The target is a transcriptional repressor from Alphaproteobacteria.

Target sequence: MTRMHKENNLSKNQQIIFDLIDKSPEPLKGYTILYNVQKKGINAPPQVYRALDKLVEIGKIHKIESKNAFVACKNSDCEISKATAFSICESCEVVDEISDVKLSKYLSSFNHKKGMKFKRFNLEFFGLCKKCK

Starting binder sequence: GDDEQKREAAAWWLQAFQQVVDDPSADEGDFQDLVEHLRDFGGLYDRMEPEVRELLREFRRRRR

Computed backbone of the complex, before any changes:
């Protein structure tokens, strides 16, 4: 009898929404998510945004604040302590995940310098990708 | 396309707002929670702002 970790205890709605985001080649906006899951019987916005809130909280997905859109965490080991940054092309709008342990450690320690305890951070870099510069 | 998705999503959001307006146990915090989350639905709030504003006025009117 295998004990399930919290990452394996998604509700039905959470799993449906996560799978949609995970298989998408691009970040998904909330209205697109709602539109696509209504065919599976999930058509009330609170059902969708509560699932999104939980998926963000447990680190399965990330919100790209500048695009008001969601992406799945890049690897299967989406730990809450593993911070993620994103690069966004201002021309073609491609979004790439930047996963860097040194950056994550530095940003996590930054809280002590300001006296405020930060619980999470959102870091987005803007520029031109190799194809657009 | 994308406009169709926004239009259909907006209709479902209007239903969710109407349910809060119609629920006598709901308070302004419940309404503002919907507004806050609607902003997370990517470009939908601007389309819906006039209707949300009218629903808020009706919400407040019913609770006077």
């Amino acid at each position: 009898m295998t004990r399930m970790h919290k990452e394996n205890n998604l509700s039905k709605n959470q799993q449906i929404i996560f799978d949609l985001i995970d298989k998408s080649p691009e970040p998904l906006k909330g209205y697109t998510i709602l539109y696509n899951v209504q065919k599976k019987g999930i058509n009330a916005p609170p059902q969708v945004y509560r699932a999104l809130d939980k998926l963000v909280e447990i680190g399965k997905i990330h919100k790209i604040e500048s695009k008001n859109a969601f992406v799945a965490c890049k690897n299967s080991d989406c730990e809450i302590s593993k911070a993620t940054a994103f690069s966004i092309c201002e021309s073609c709008e491609v979004v790439d995940e930047i996963s860097d342990v040194k950056l994550s450690k530095y940003l996590s320690s930054f809280n002590h310098k300001k006296g405020m305890k930060f619980k999470r951070f959102n870091l987005e870099f803007f520029g031109l990708c190799k194809k657009c510069k | 396309g994308d406009d169709e998705q926004k239009r259909e999503a907006a209709a479902w959001w209007l239903q969710a707002f109407q349910q809060v307006v119609d629920d006598p146990s709901a308070d302004e915090g419940d309404f503002q929670d919907l507004v806050e989350h609607l902003r997370d639905f990517g470009g939908l709030y601007d389309r819906m702002e006039p209707e949300v504003r009218e629903l808020l006025r009706e919400f407040r009117r019913r609770r006077r």

Every structure and binding outcome here is a computer prediction, and none has been measured in the lab.

## Phenylalanine at position 5

Is Gln5Phe a gain, a loss or a wash? A large predicted loss. In the binder's first helix, Gln5 lies against the target's Tyr31, Thr32 and Tyr35 and hydrogen-bonds to Thr32. The mutant has no reliable bound structure, but a phenyl ring cannot make that bond and may be too bulky here.

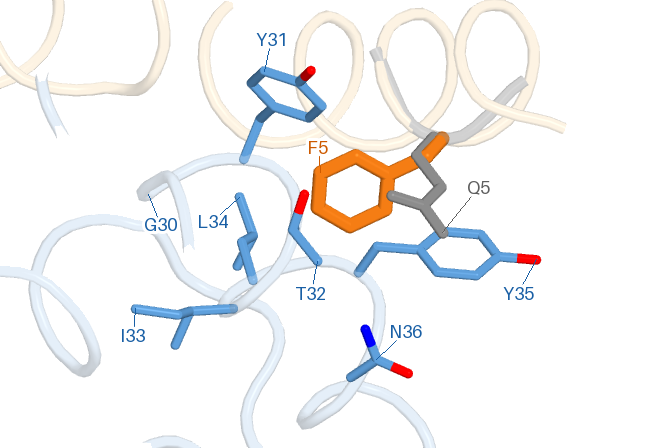
Gln5Phe overlaid on the parent's pose near target Tyr31, Thr32 and Tyr35, with the old side chain gray, the new one orange and target residues blue. These views use one predicted model apiece and draw its polar contacts as dashes; the text counts only contacts that most of the models share.

## Glutamine at position 40

Could Asp40Gln boost affinity for the target? No, predicted binding drops sharply. Asp40, at the end of the binder's second helix, forms a salt bridge with the target's Lys63. The mutant cannot be placed with confidence, perhaps because neutral glutamine offers the lysine no opposing charge.

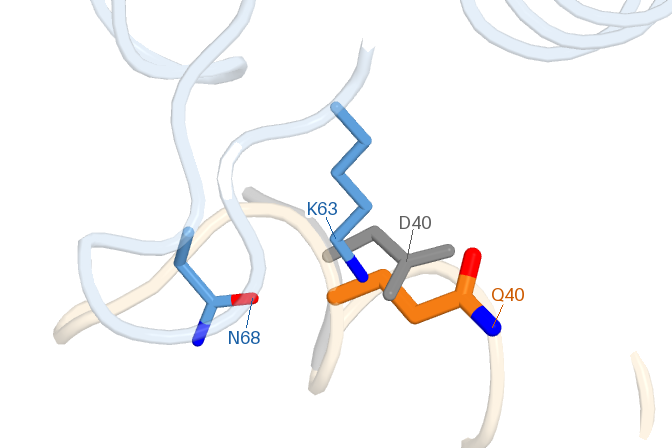
Asp40Gln overlaid on the parent's pose, with target Lys63 and Asn68.

## Isoleucine at position 16

Would you agree that Ala16Ile makes a better binder than the parent sequence? The prediction disagrees: it binds far worse. Ala16, in the first helix, rests its methyl group on the target's Pro45. No convincing complex emerges with isoleucine, whose branched side chain probably needs more room than this spot allows.

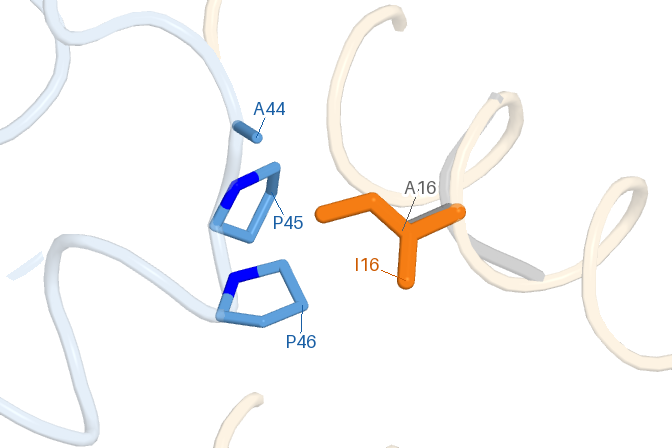
Ala16Ile overlaid on the parent's pose, with target Ala44, Pro45 and Pro46.

## Lysine at position 4

Does Glu4Lys disrupt association with the target? Yes, severely, according to the prediction. Glu4, early in the first helix, only grazes the target's Tyr35, so its contacts do not explain why the mutant's placement becomes uncertain. Reversing the charge may weaken the binder's attraction to a lysine-rich target.

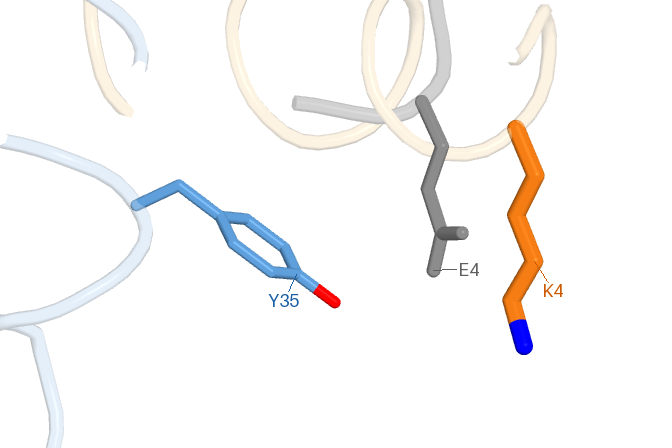
Glu4Lys beside target Tyr35.

## Aspartate at position 8

If only mutants that improve binding make the cut, does Glu8Asp qualify? It doesn't; predicted binding falls steeply. Glu8, in the first helix, leans on the target's Tyr35, and the mutant finds no dependable pose. Aspartate is one methylene shorter, so it plausibly offers the ring less nonpolar surface while keeping a charge close by.

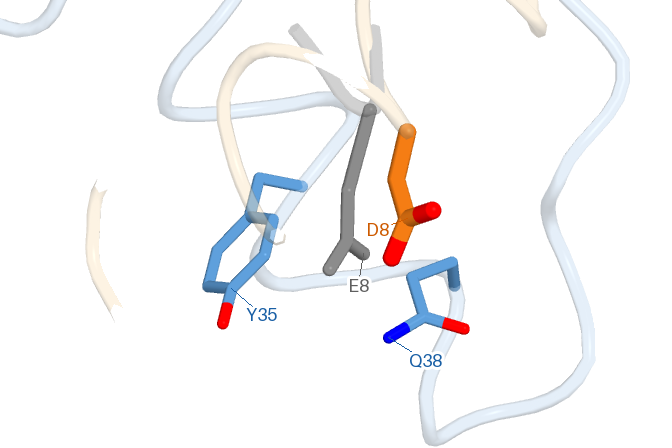
Glu8Asp overlaid on the parent's pose, with target Tyr35 and Gln38.

## Serine at position 42

Does Gly42Ser come out ahead, behind or level? Far behind in predicted binding, with no trustworthy bound structure. Gly42 sits in the loop after the binder's second helix and just brushes the target's Tyr31 and Asn68. Such light contact explains little, but the loop may need a backbone shape that glycine adopts most easily.

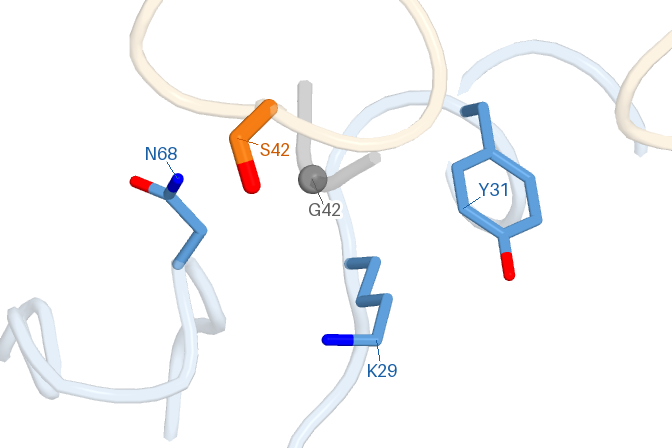
Gly42Ser overlaid on the parent's pose, with target Lys29, Tyr31 and Asn68.

## Proline at position 40

Might Asp40Pro strengthen the interaction? No, it is expected to weaken it greatly, and the modelled complex is unreliable. Proline cannot replace the binder's salt bridge to target Lys63. It also lacks a backbone NH and may distort the end of the second helix.

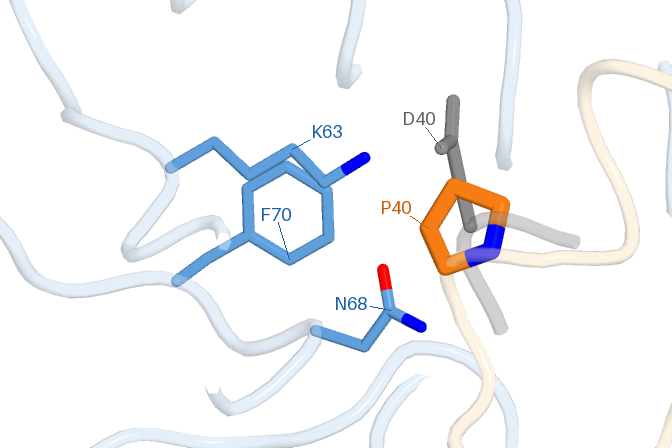
Asp40Pro overlaid on the parent's pose, with target Lys63, Asn68 and Phe70.

## Tyrosine at position 42

Suppose someone claims that Gly42Tyr beats the parent sequence: are they likely to be borne out? No, it is predicted to bind much worse. Where glycine skims the target's Tyr31 and Asn68, tyrosine settles against its Gly30, Leu34 and Leu52. The binder's Phe41 covers Gly30 and Leu34 in the parent sequence, so the new contacts may reflect a rearranged loop or a shifted binder. As with serine, losing glycine's flexibility could be the cost.

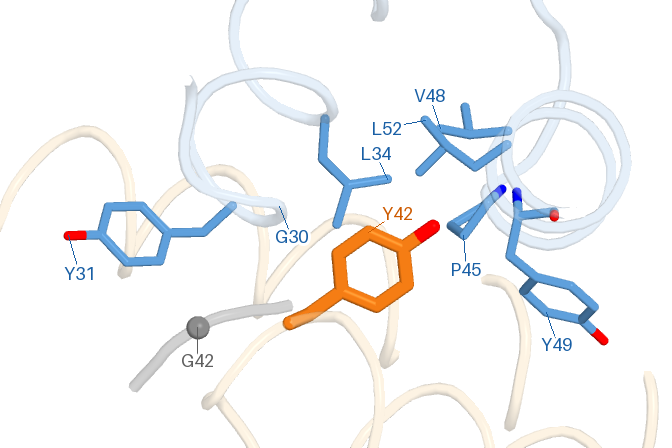
Gly42Tyr among target residues including Gly30, Leu34 and Leu52.

## Asparagine at position 5

Does Gln5Asn get in the way of binding? Yes, the predicted damage is large, and the mutant has no well-defined pose. Asparagine keeps the amide but may be too short to reach the target's Thr32 while lying along Tyr31 and Tyr35. Together with phenylalanine, this suggests that both length and hydrogen bonding matter here.

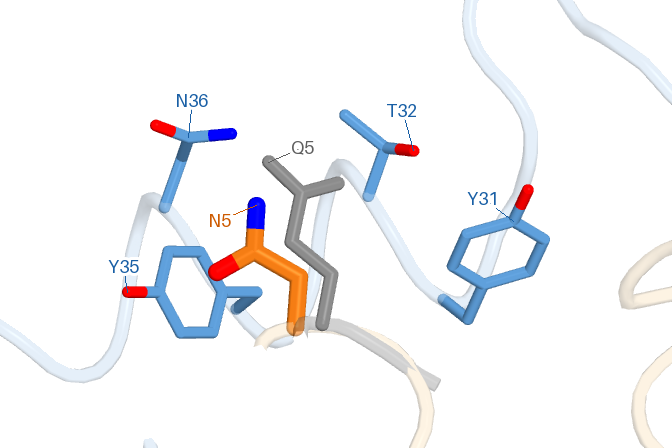
Gln5Asn overlaid on the parent's pose, with target Tyr31, Thr32 and Tyr35.

## Arginine at position 4

Would Glu4Arg earn a place on a shortlist of improved binders? It wouldn't; predicted binding is far weaker, with no credible docked arrangement. Glutamate's faint touch on target Tyr35 again explains little. Both positive replacements fare badly, which points to charge, acting either on the target or on the helix itself, whose N-terminal end tends to favor acidic residues.

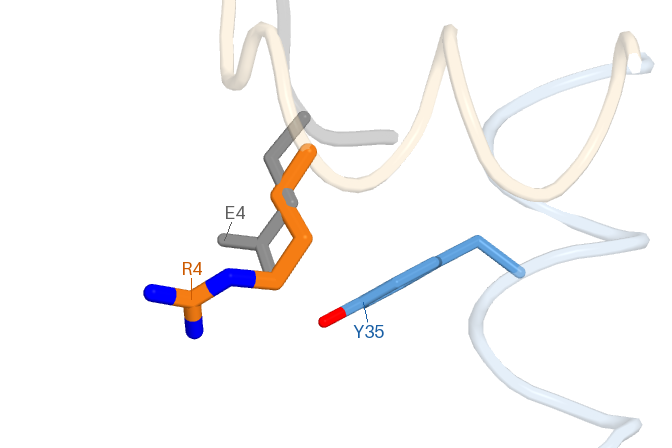
Glu4Arg overlaid on the parent's pose, with target Tyr35.

## Glutamine at position 6

Gain, loss or wash for Lys6Gln? A heavy loss in predicted binding. Lys6, in the first helix, lies against the target's Tyr31, and the mutant's position on the target is unresolved. Lysine's long carbon chain and positive tip can both suit an aromatic ring, and the shorter, neutral glutamine may be a poor substitute.

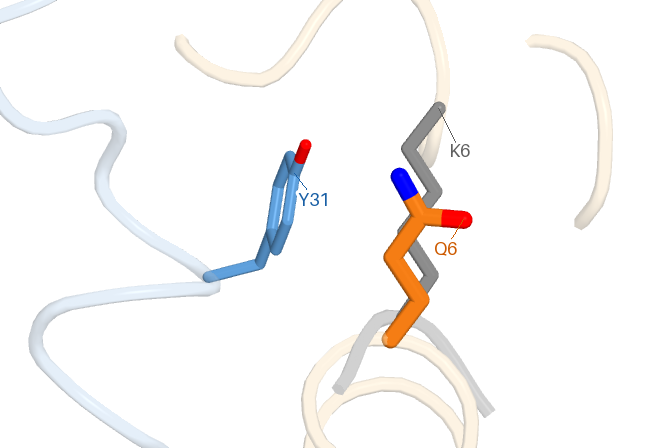
Lys6Gln overlaid on the parent's pose, with target Tyr31.

## Methionine at position 9

Could Ala9Met tighten the binder's grip? No, it is predicted to loosen it considerably. Ala9, in the first helix, tucks against the target's Tyr31 and Leu34. Methionine yields no convincing complex. Its chemistry suits these neighbors, so size is the likelier problem: it may push the helix off the surface.

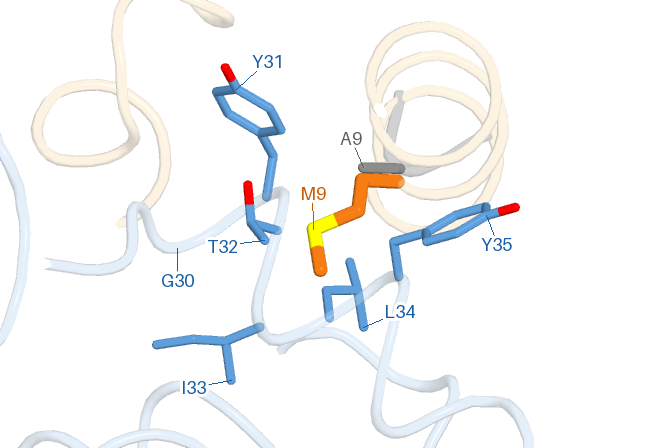
Ala9Met overlaid on the parent's pose, with target residues including Tyr31 and Leu34.

## Glutamate at position 12

Trp12Glu outdoes the parent sequence: agree or disagree? Disagree; its predicted binding is far worse. Trp12, in the first helix, spreads over the target's Leu34, Gln38, Asn43 and Pro45. The mutant cannot be docked reliably, probably because it puts a charge against the nonpolar leucine and proline.

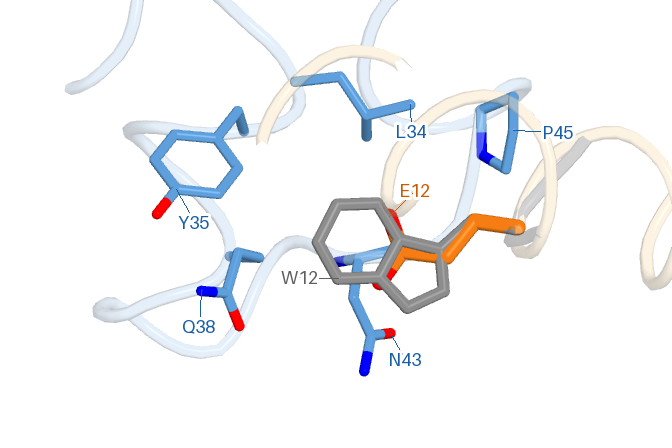
Trp12Glu overlaid on the parent's pose, with target Leu34, Gln38, Asn43 and Pro45.

## Valine at position 8

Does Glu8Val interfere with association? No, association is predicted to improve. Valine touches the target's Tyr35 just as glutamate does, so the partner stays the same while the chemistry changes. A nonpolar side chain plausibly suits the ring better than either acidic one. This mutant becomes the parent sequence.

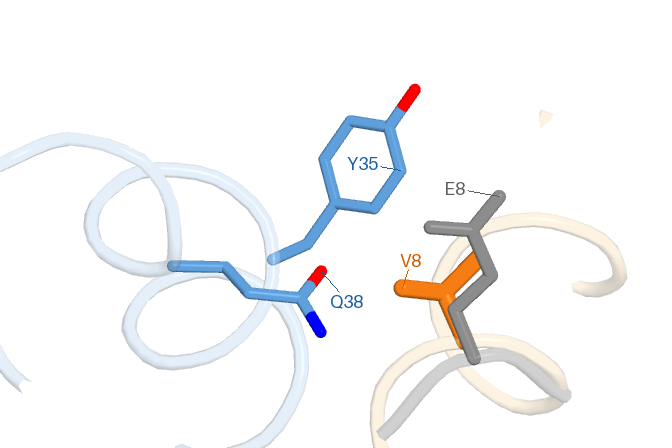
Glu8Val with target Tyr35 and Gln38.

## Leucine at position 12

With room only for mutants that bind better, does Trp12Leu qualify? It does; predicted binding goes up. In the parent sequence, now carrying Val8, Trp12 contacts the target's Leu34, Gln38, Ile42, Asn43, Ala44, Pro45 and Val48, and hydrogen-bonds to the Asn43 backbone. Leucine gives up that bond and keeps only Leu34, Gln38, Asn43 and Pro45.

Elsewhere, the binder's Val8 now reaches target Gln38, and its Arg39 backbone hydrogen-bonds to target Asn68. Binder Trp13 loses touch with target Leu34, as does binder Leu44 with target Tyr31. Leucine, nonpolar unlike glutamate and smaller than tryptophan, may let the binder seat itself better. The mutation joins Glu8Val in the parent sequence.

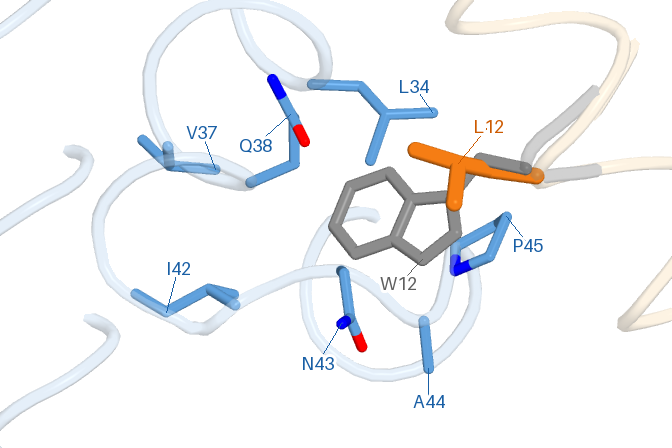
Trp12Leu among target residues including Leu34, Gln38, Asn43 and Pro45.

## Histidine at position 33

Does Asp33His help, hurt or make no difference? It is about a wash in predicted binding. Asp33, in the second helix, hydrogen-bonds to the target's Tyr49, whereas histidine rests against that tyrosine. The new contact may roughly offset the lost bond. The parent sequence keeps Asp33.

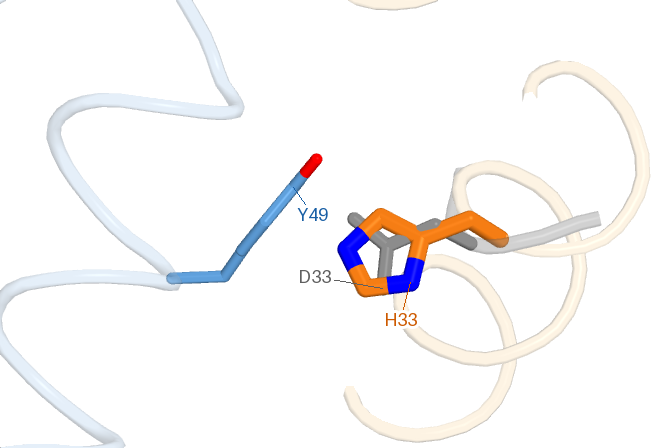
Asp33His beside target Tyr49.

## Glutamate at position 40

Could Asp40Glu raise affinity? No, predicted binding stays about level. The salt bridge to target Lys63 gives way to glancing contacts with the target's Gly30, Lys63, Asn68 and Phe70. Keeping a negative charge nearby may matter more than the exact bridge, though glutamine and proline were tried in an earlier parent sequence. Asp40 stays.

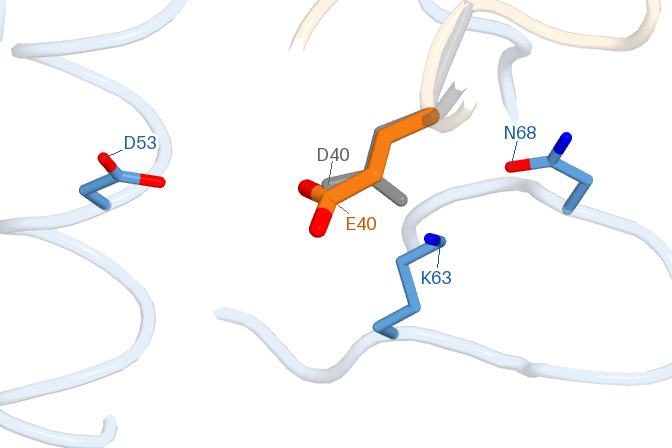
Asp40Glu with target Asp53, Lys63 and Asn68.

## What this target wants

The best design is Glu8Val/Trp12Leu, which has a confidently modelled interface and is predicted to bind far better than the starting binder.

Final binder sequence: GDDEQKRVAAALWLQAFQQVVDDPSADEGDFQDLVEHLRDFGGLYDRMEPEVRELLREFRRRRR

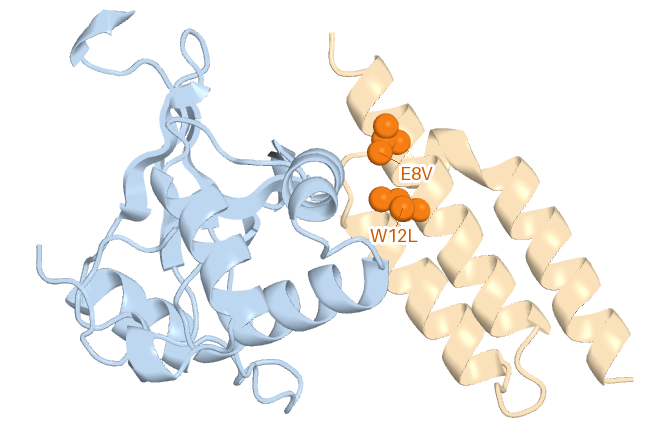
The final complex, with the target pale blue, the binder pale orange and the Val8 and Leu12 side chains as orange spheres.

Along the binder's first helix, the predictions favor modest nonpolar side chains: valine at position 8 against target Tyr35 and Gln38, and leucine at position 12 over target Leu34 and Pro45. They favor alanine at positions 9 and 16, where the fit appears tight, along with Gln5 for its hydrogen bond to target Thr32 and Lys6 against target Tyr31.

Further along the binder, they favor an acidic residue at position 40 near target Lys63 and glycine at position 42, while position 33 accepts aspartate or histidine beside target Tyr49. The binder's Trp13, Leu34, His37 and Phe41 also gather around Tyr49, with His37 hydrogen-bonding to target Asp53, and binder Asp2 hydrogen-bonds to target Tyr31. These positions were never varied, so their preferences are untested.

The predictions argue against positive charge at binder position 4, acidic residues at 8 or 12, extra bulk at 9 or 16, and glutamine or proline at 40. They also caution against judging a side chain by its reach alone, since leucine at position 12 touches less of the target than tryptophan and is still preferred.